The target is a SANT domain-containing protein from Pentapetalae, possibly just one domain of it: MGSSWTPRQNKIFEEALAIYDRETPDRWQNIARVVGKPVEEIKRHYEILKEDIKRIERGQVPFPYTDSS

The starting binder is a nanobody, numbered sequentially rather than by an antibody scheme: QVQLQESGGGLVQPGGSLRLSCAASGFTVKGSVMSWVRQAPGEGREWVSGILPGGGSTDYADSVKGRFTIARDNVKNTLYLLMDSLKSDDTAVYYCAKANLGGGYESGPPTFSWGQGTQVTVSS

Co-folded model of the target and the binder:
Amino acid sequence: MGSSWTPRQNKIFEEALAIYDRETPDRWQNIARVVGKPVEEIKRHYEILKEDIKRIERGQVPFPYTDSS
Amino acid sequence: QVQLQESGGGLVQPGGSLRLSCAASGFTVKGSVMSWVRQAPGEGREWVSGILPGGGSTDYADSVKGRFTIARDNVKNTLYLLMDSLKSDDTAVYYCAKANLGGGYESGPPTFSWGQGTQVTVSS
């Protein structure tokens, strides 16, 4: 079960992903410290973000200009 | 706040090359899940390519693998799609998309920010 994230926390998370960009053993711990959430919540939030690619791949995304519905 | 502007489309002959750009503002491209999606006349949307934040794992639709390359310029905060060996089947409007994060699973579905699109026409 995911926890609630504010717009500010999401912005910090995205900025942290850009900074801590190498797959080092401490990557997620560093992001967790900056965002202020447990490591497991950081990993879960990242998996949700990756799932958004799969939704686009499956065509399950609203399209503002050419969506025929 | 979040804005995306595609450019670089045009008319090209089969076998040709184009570089599409997506200038971004209001967020950091390197920290975001970014995608290219295309829509051909009279067809549904087709995902083309995506790139993950940070180290930037990339993925491609089978129809473009080996011909297209997704890249980003973190100084210009710009996403690119490098298209080689273009075919008539690649004719479409190309959009860049940014995955927006919500409050998590319980806060409702994720949303996406889209650009206005840039036309690519490959004519023999």

The site spans target helices, where Leu17, Leu49, Ile53 and Ile56 offer hydrophobic surface near acidic Glu14 and Asp52, and loops carrying Trp5, Asp21 and Phe63. All structures and outcomes here are computed, not measured, with each change judged by how a structure predictor rates the interface.

## Mutant 1

The binder substitutions are isoleucine 51 to asparagine and serine 107 to alanine. Ile51 grazes target Ile53, while Ser107 has no consistent partner. The mutant scores below the start and cannot be placed reliably, so contacts offer no explanation.

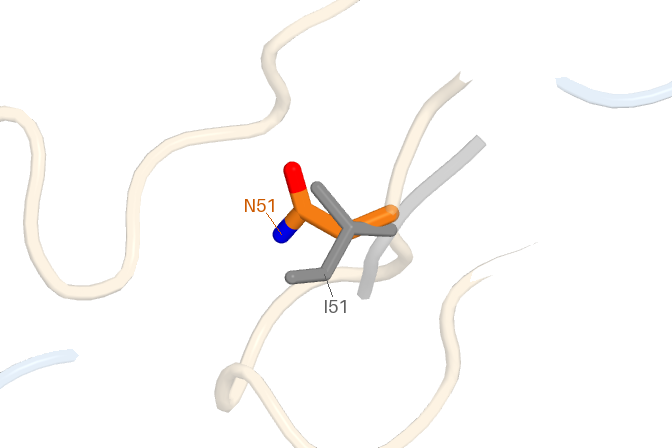
Isoleucine 51 to asparagine, old side chain gray and new orange, with no target residue (blue in other close-ups) near enough to draw. Only one of the repeated predictions is pictured each time, with dashes for its possible hydrogen bonds; some don't hold up in repeat predictions, and the text doesn't count them.

## Mutant 2

Leucine 52 to isoleucine in CDR2 comes with glycine 104 to histidine in CDR3. The leucine rests against target Lys50, and the glycine skims target Ser3. The calculation disfavors the pair and finds no dependable pose, leaving the cause open.

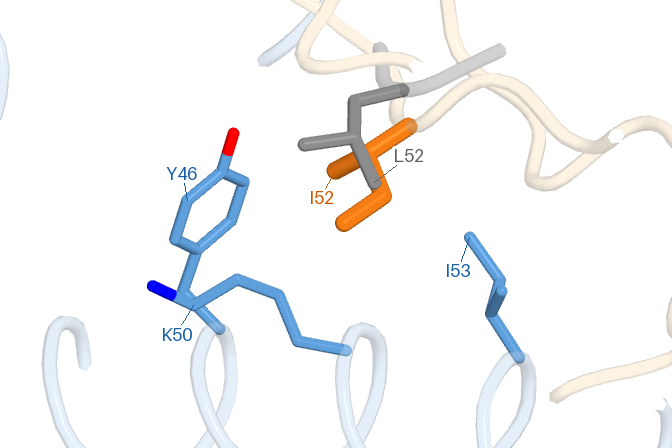
Leucine 52 to isoleucine, with target Tyr46, Lys50 and Ile53.

## Mutant 3

Next are aspartate 59 to glutamate, near target Glu57, and tyrosine 105 to phenylalanine, at the edge of target Ile48. The result is about level with the start. Both relationships persist, including the like-charge pairing, as expected of conservative swaps.

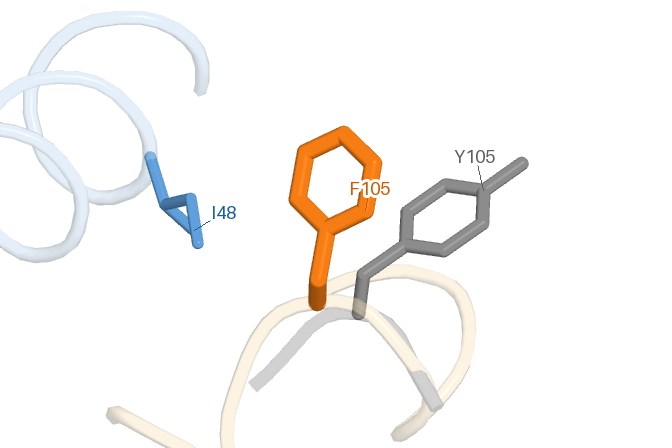
Tyrosine 105 to phenylalanine, beside target Ile48.

## Mutant 4

Valine 33 to alanine changes a CDR1 residue lying against target Leu49 and Ile53, while glutamate 106 to aspartate changes one without a stable contact. This scores far above the start, and both substitutions are carried forward.

Ala33 keeps the same partners, binder Pro53 gains target Leu49, and binder Val37 and Trp114 reach target Ile56. A smaller side chain may let the hydrophobic faces settle closer, though neither substitution is tested alone.

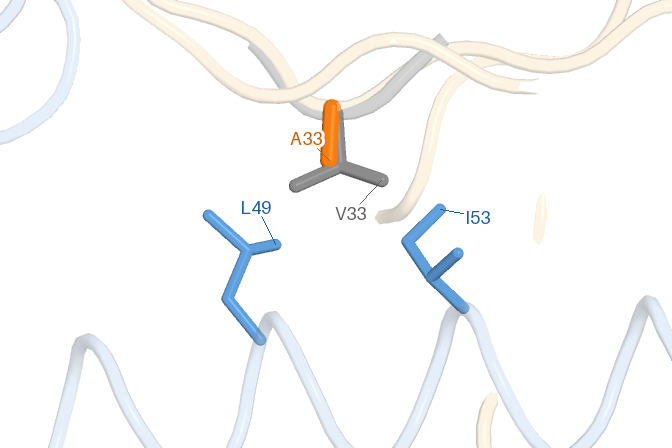
Valine 33 to alanine, with target Leu49 and Ile53.

## Mutant 5

Glycine 54 to tyrosine and glycine 104 to tyrosine replace light contacts, the first with target Leu17, Asp21 and Arg27, the second with target Ile48. The mutant scores below the best design so far. Tyr54 spreads over target Asp21, Arg22, Glu23 and Arg27, but binder Gly55 loses its backbone hydrogen bond to that aspartate, which may outweigh the added packing.

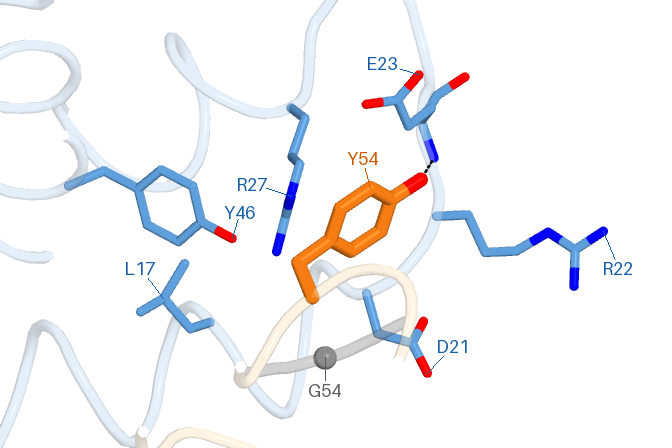
Glycine 54 to tyrosine, with target Asp21, Arg22, Glu23 and Arg27.

## Mutant 6

Threonine 28 to tyrosine is paired with asparagine 100 to histidine. The threonine brushes target Glu15 and Ala18, and the asparagine brushes target Asp52. The pair is strongly disfavored. Tyr28 now lies against target Glu15 and His100 remains peripheral, which does not explain the drop.

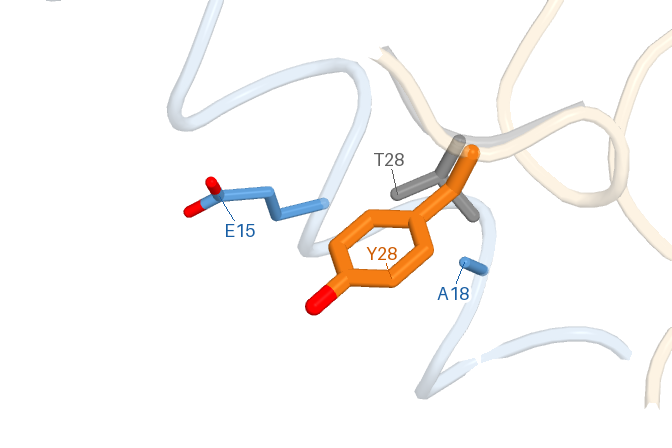
Threonine 28 to tyrosine, near target Glu15 and Ala18.

## Mutant 7

Serine 35 to valine alters a contact with target Ile56, and proline 53 to phenylalanine alters one with target Leu17, Tyr46 and Leu49. This scores far below the best design so far. Phe53 keeps those partners and adds target Ile53, but the binder shifts and Val35 leaves target Ile56. The larger ring may be hard to accommodate.

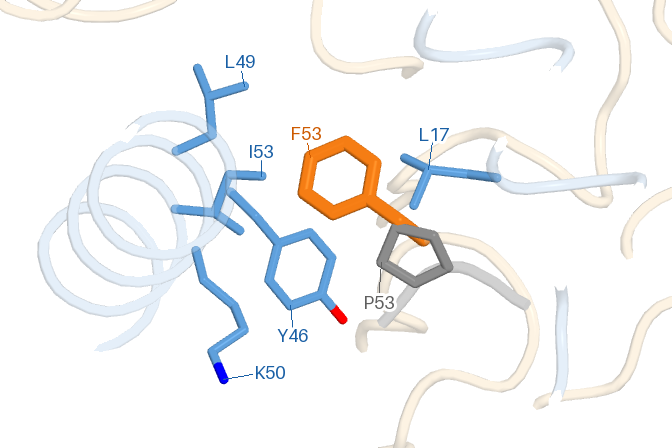
Proline 53 to phenylalanine, among target Leu17, Tyr46, Leu49 and Ile53.

## Mutant 8

In CDR3, lysine 98 to asparagine joins glycine 103 to isoleucine. The lysine forms a salt bridge with target Glu14, and the glycine bonds backbone to backbone with target Trp5. The calculation heavily disfavors the mutant, with no reliable pose. Losing the charge pair plausibly contributes.

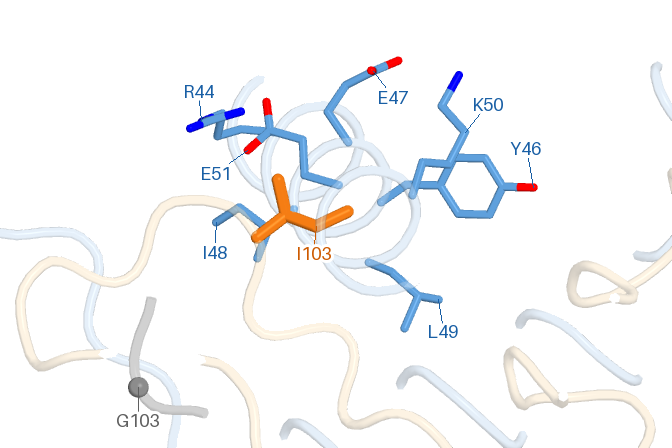
Glycine 103 to isoleucine, overlaid on the earlier pose, with target residues including Arg44, Glu47 and Ile48.

## Mutant 9

Here CDR1 takes lysine 30 to isoleucine and glycine 31 to leucine. Lys30 contacts target Ala18 and salt-bridges target Asp21, while Gly31 skims target Glu14, Leu17 and Ala18. The mutant scores below the best design so far. Leu31 meets target Glu15, but the salt bridge disappears and the binder moves, either of which could account for the decline.

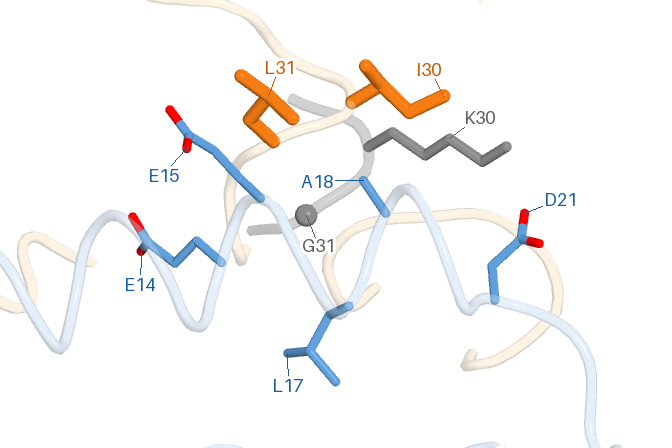
Glycine 31 to leucine and lysine 30 to isoleucine, with target Glu15, Ala18 and Asp21.

## Mutant 10

Glycine 31 to glutamate, beside target Glu14, accompanies leucine 52 to asparagine, at the contact with target Lys50. The combination is sharply disfavored, and its placement is uncertain. An acid facing target Glu14 and Glu15 may be repelled.

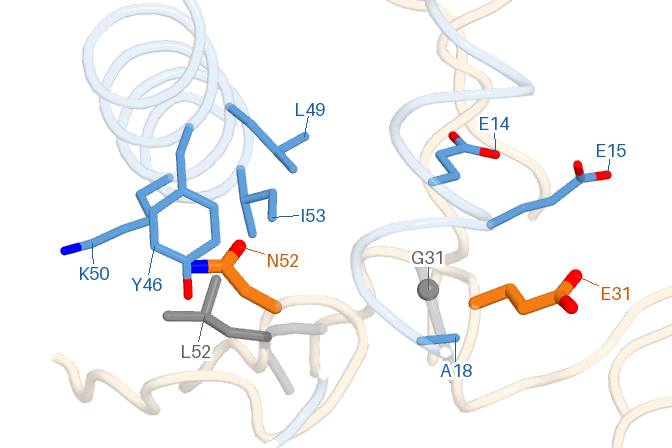
Glycine 31 to glutamate and leucine 52 to asparagine, with target Glu14, Glu15 and Lys50.

## Mutant 11

Serine 32 to tryptophan and alanine 99 to isoleucine enlarge residues that lightly touch target Glu14 and, for the alanine, Leu49. The score falls far below the best design so far. No trustworthy pose emerges, perhaps because there is too little room.

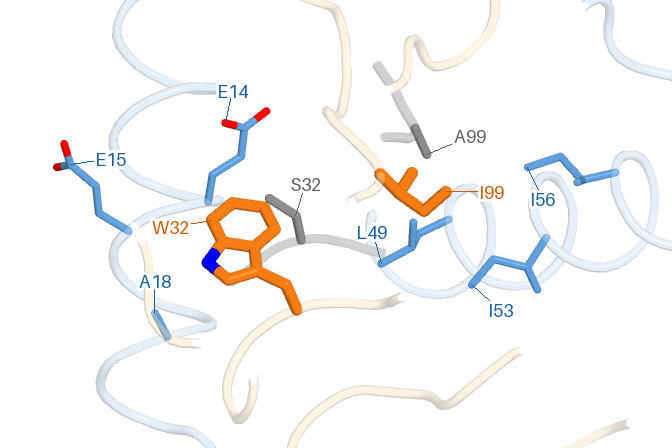
Alanine 99 to isoleucine and serine 32 to tryptophan, with target Glu14, Leu49 and Ile53.

## Mutant 12

Glycine 31 to proline comes with proline 53 to aspartate. Both originals border target Leu17, with the proline also covering target Tyr46 and Leu49. The calculation strongly disfavors this mutant and cannot settle its position. Burying a carboxylate on that hydrophobic patch would probably be costly.

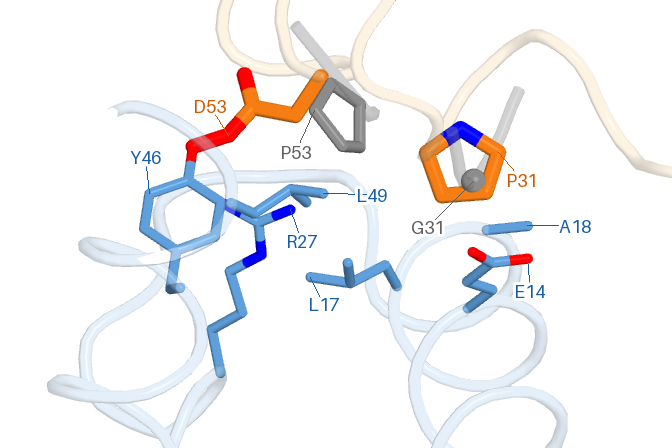
Proline 53 to aspartate and glycine 31 to proline, with target Leu17, Tyr46 and Leu49.

## Mutant 13

Proline 53 to leucine revisits that patch, alongside leucine 101 to histidine. Leu101 nestles among target Asn10, Phe13, Glu14, His45 and Leu49. The mutant scores far below the best design so far and lacks a convincing pose. Reshaping two central hydrophobic contacts may spoil the fit.

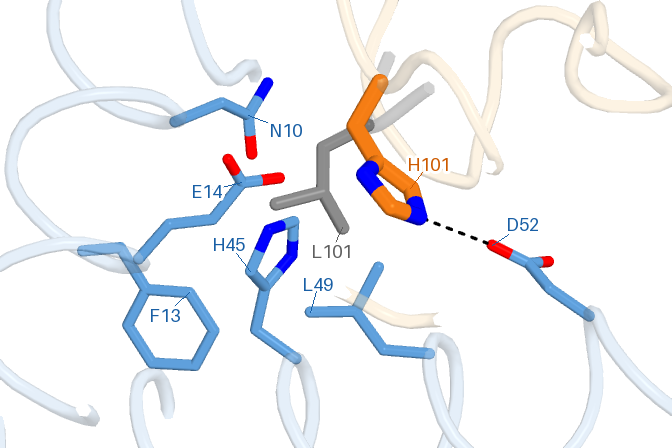
Leucine 101 to histidine, among target Asn10, Phe13, Glu14, His45 and Leu49.

## Mutant 14

Glycine 103 to phenylalanine changes the backbone partner of target Trp5, and proline 110 to isoleucine changes a residue against target Asp52 and Arg55. Together they are heavily disfavored. The binder shifts, Phe103 finds no lasting contact, and Ile110 retains only the aspartate, suggesting that CDR3 no longer seats as before.

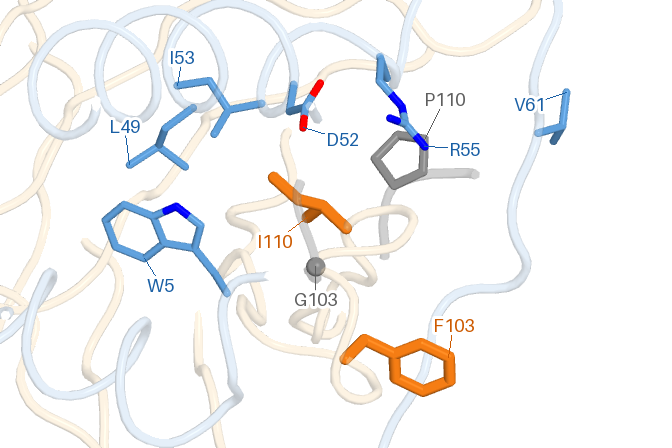
Proline 110 to isoleucine and glycine 103 to phenylalanine, with target Trp5, Asp52 and Arg55.

## Mutant 15

Glycine 55 to threonine and glycine 102 to histidine affect residues whose backbones hydrogen-bond to target Asp21 and Asn10, respectively. The score is essentially unchanged, and neither is kept. Both bonds survive, which may explain the tolerance, although binder Leu101 loses its own bond to target Asn10.

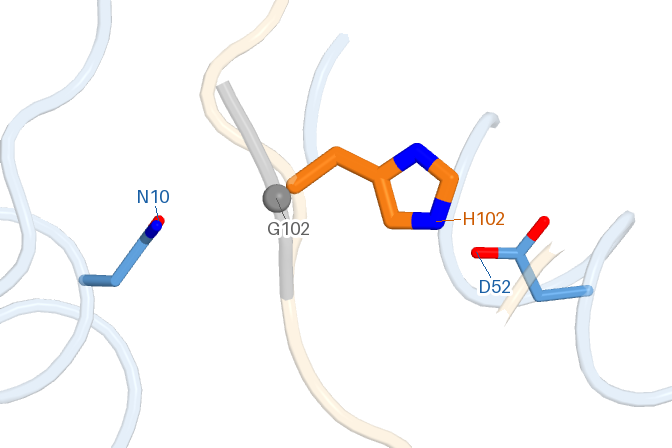
Glycine 102 to histidine, with target Asn10 and Asp52.

## Mutant 16

Proline 53 to asparagine, on target Leu17, Tyr46 and Leu49, is combined with tyrosine 105 to phenylalanine, at a glancing contact with target Ser3. This scores far below the best design so far, without a dependable pose. Since Phe105 is tolerated in mutant 3, losing the proline is the likelier cause.

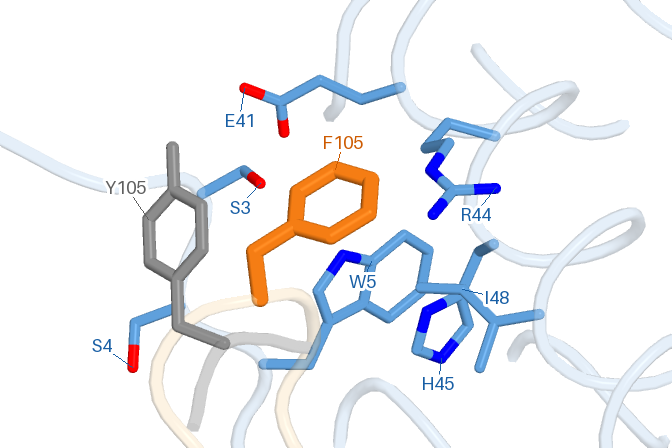
Tyrosine 105 to phenylalanine, overlaid on the earlier pose, with target Ser3, Ser4, Trp5 and Ile48.

## Mutant 17

Threonine 28 to isoleucine is paired with glycine 103 to aspartate. The threonine grazes target Glu15 and Ala18, and the glycine bonds to the backbone of target Trp5. The calculation favors this mutant, making it the best design so far, with both substitutions kept.

Ile28 rests against target Glu15, and Asp103 preserves the backbone bond. Extra packing or a better-set loop could be responsible, but their contributions cannot be separated.

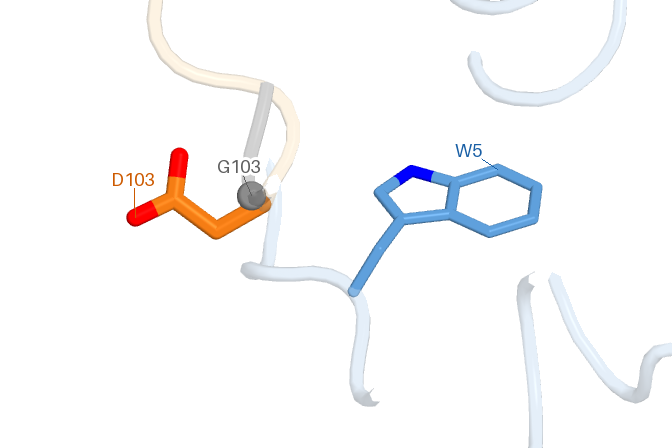
Glycine 103 to aspartate, beside target Trp5.

## Mutant 18

Serine 32 to alanine, at the fringe of target Glu14, accompanies leucine 101 to arginine. The leucine sits among target Asn10, Phe13, Glu14 and Leu49. The pair scores below the best design so far. Arg101 turns to salt-bridge target Asp52, close to the like-charged target Arg55, and binder residues 102 and 103 lose their backbone bonds. The new charge pair apparently cannot repay vacating the pocket.

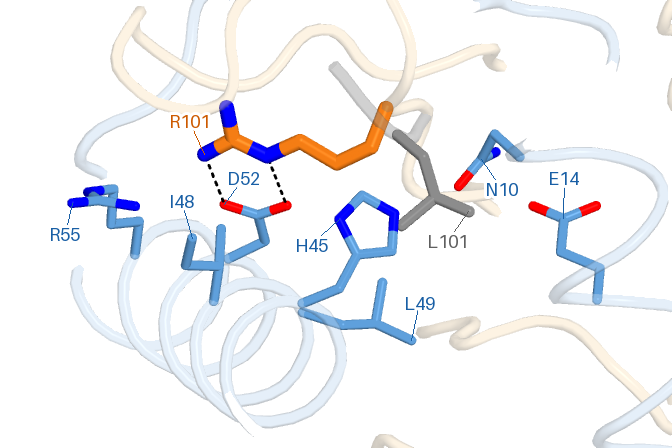
Leucine 101 to arginine, with target Ile48, Asp52 and Arg55.

## Mutant 19

Leucine 101 to tryptophan changes the same pocket residue, while glycine 102 to leucine changes the backbone partner of target Asn10. The calculation disfavors the pair. Trp101 stays in the pocket and hydrogen-bonds to target Glu14, but the backbone bonds to target Asn10 and Trp5 vanish, possibly because the combined bulk displaces the loop.

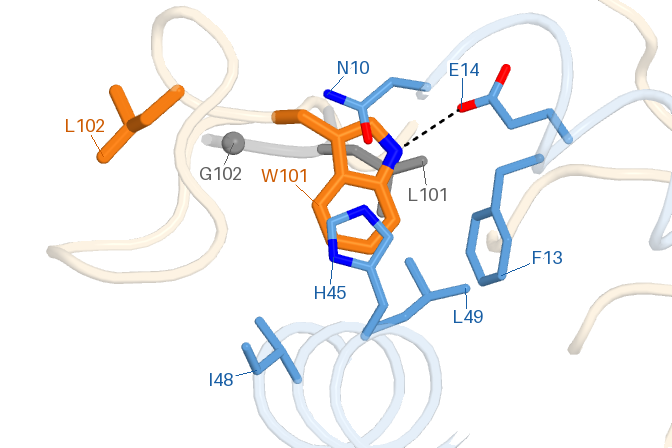
Leucine 101 to tryptophan and glycine 102 to leucine, with target Asn10, Phe13, Glu14 and His45.

## The resulting design and what the target wants

The overall best is mutant 17, carrying Ile28, Ala33, Asp103 and Asp106: QVQLQESGGGLVQPGGSLRLSCAASGFIVKGSAMSWVRQAPGEGREWVSGILPGGGSTDYADSVKGRFTIARDNVKNTLYLLMDSLKSDDTAVYYCAKANLGDGYDSGPPTFSWGQGTQVTVSS

It scores far above the start, and its predicted interface is moderately confident.

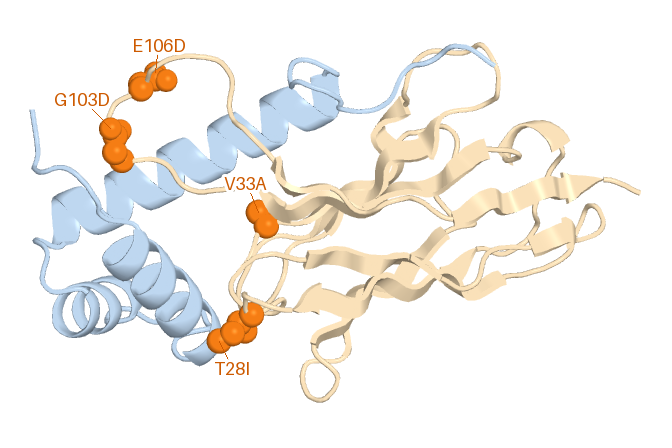
The final complex, target pale blue and binder pale orange, with side chains that differ from the start as orange spheres.

The predictions favor compact nonpolar binder side chains against the helices: alanine at 33 on target Leu49 and Ile53, proline at 53 on target Leu17, Tyr46 and Leu49, and leucine at 101 beside target Phe13. Binder Trp47, Tyr95, Phe112 and Trp114 cover the patch around target Ile56 and Phe63, though none is varied here.

Around this core, the favored designs keep binder Lys30 and Lys98 paired with target Asp21 and Glu14. They also keep backbone bonds from binder positions 55, 102 and 103 to target Asp21, Asn10 and Trp5, and those positions need not be glycine.

Because substitutions come in pairs, individual blame is tentative. Still, the predictions argue against replacing binder Pro53, Leu101 or Gly31, putting large hydrophobic residues at 103, or adding bulk at 32 and 99 together. They generally favor preserving the existing fit over gaining contacts that disturb it.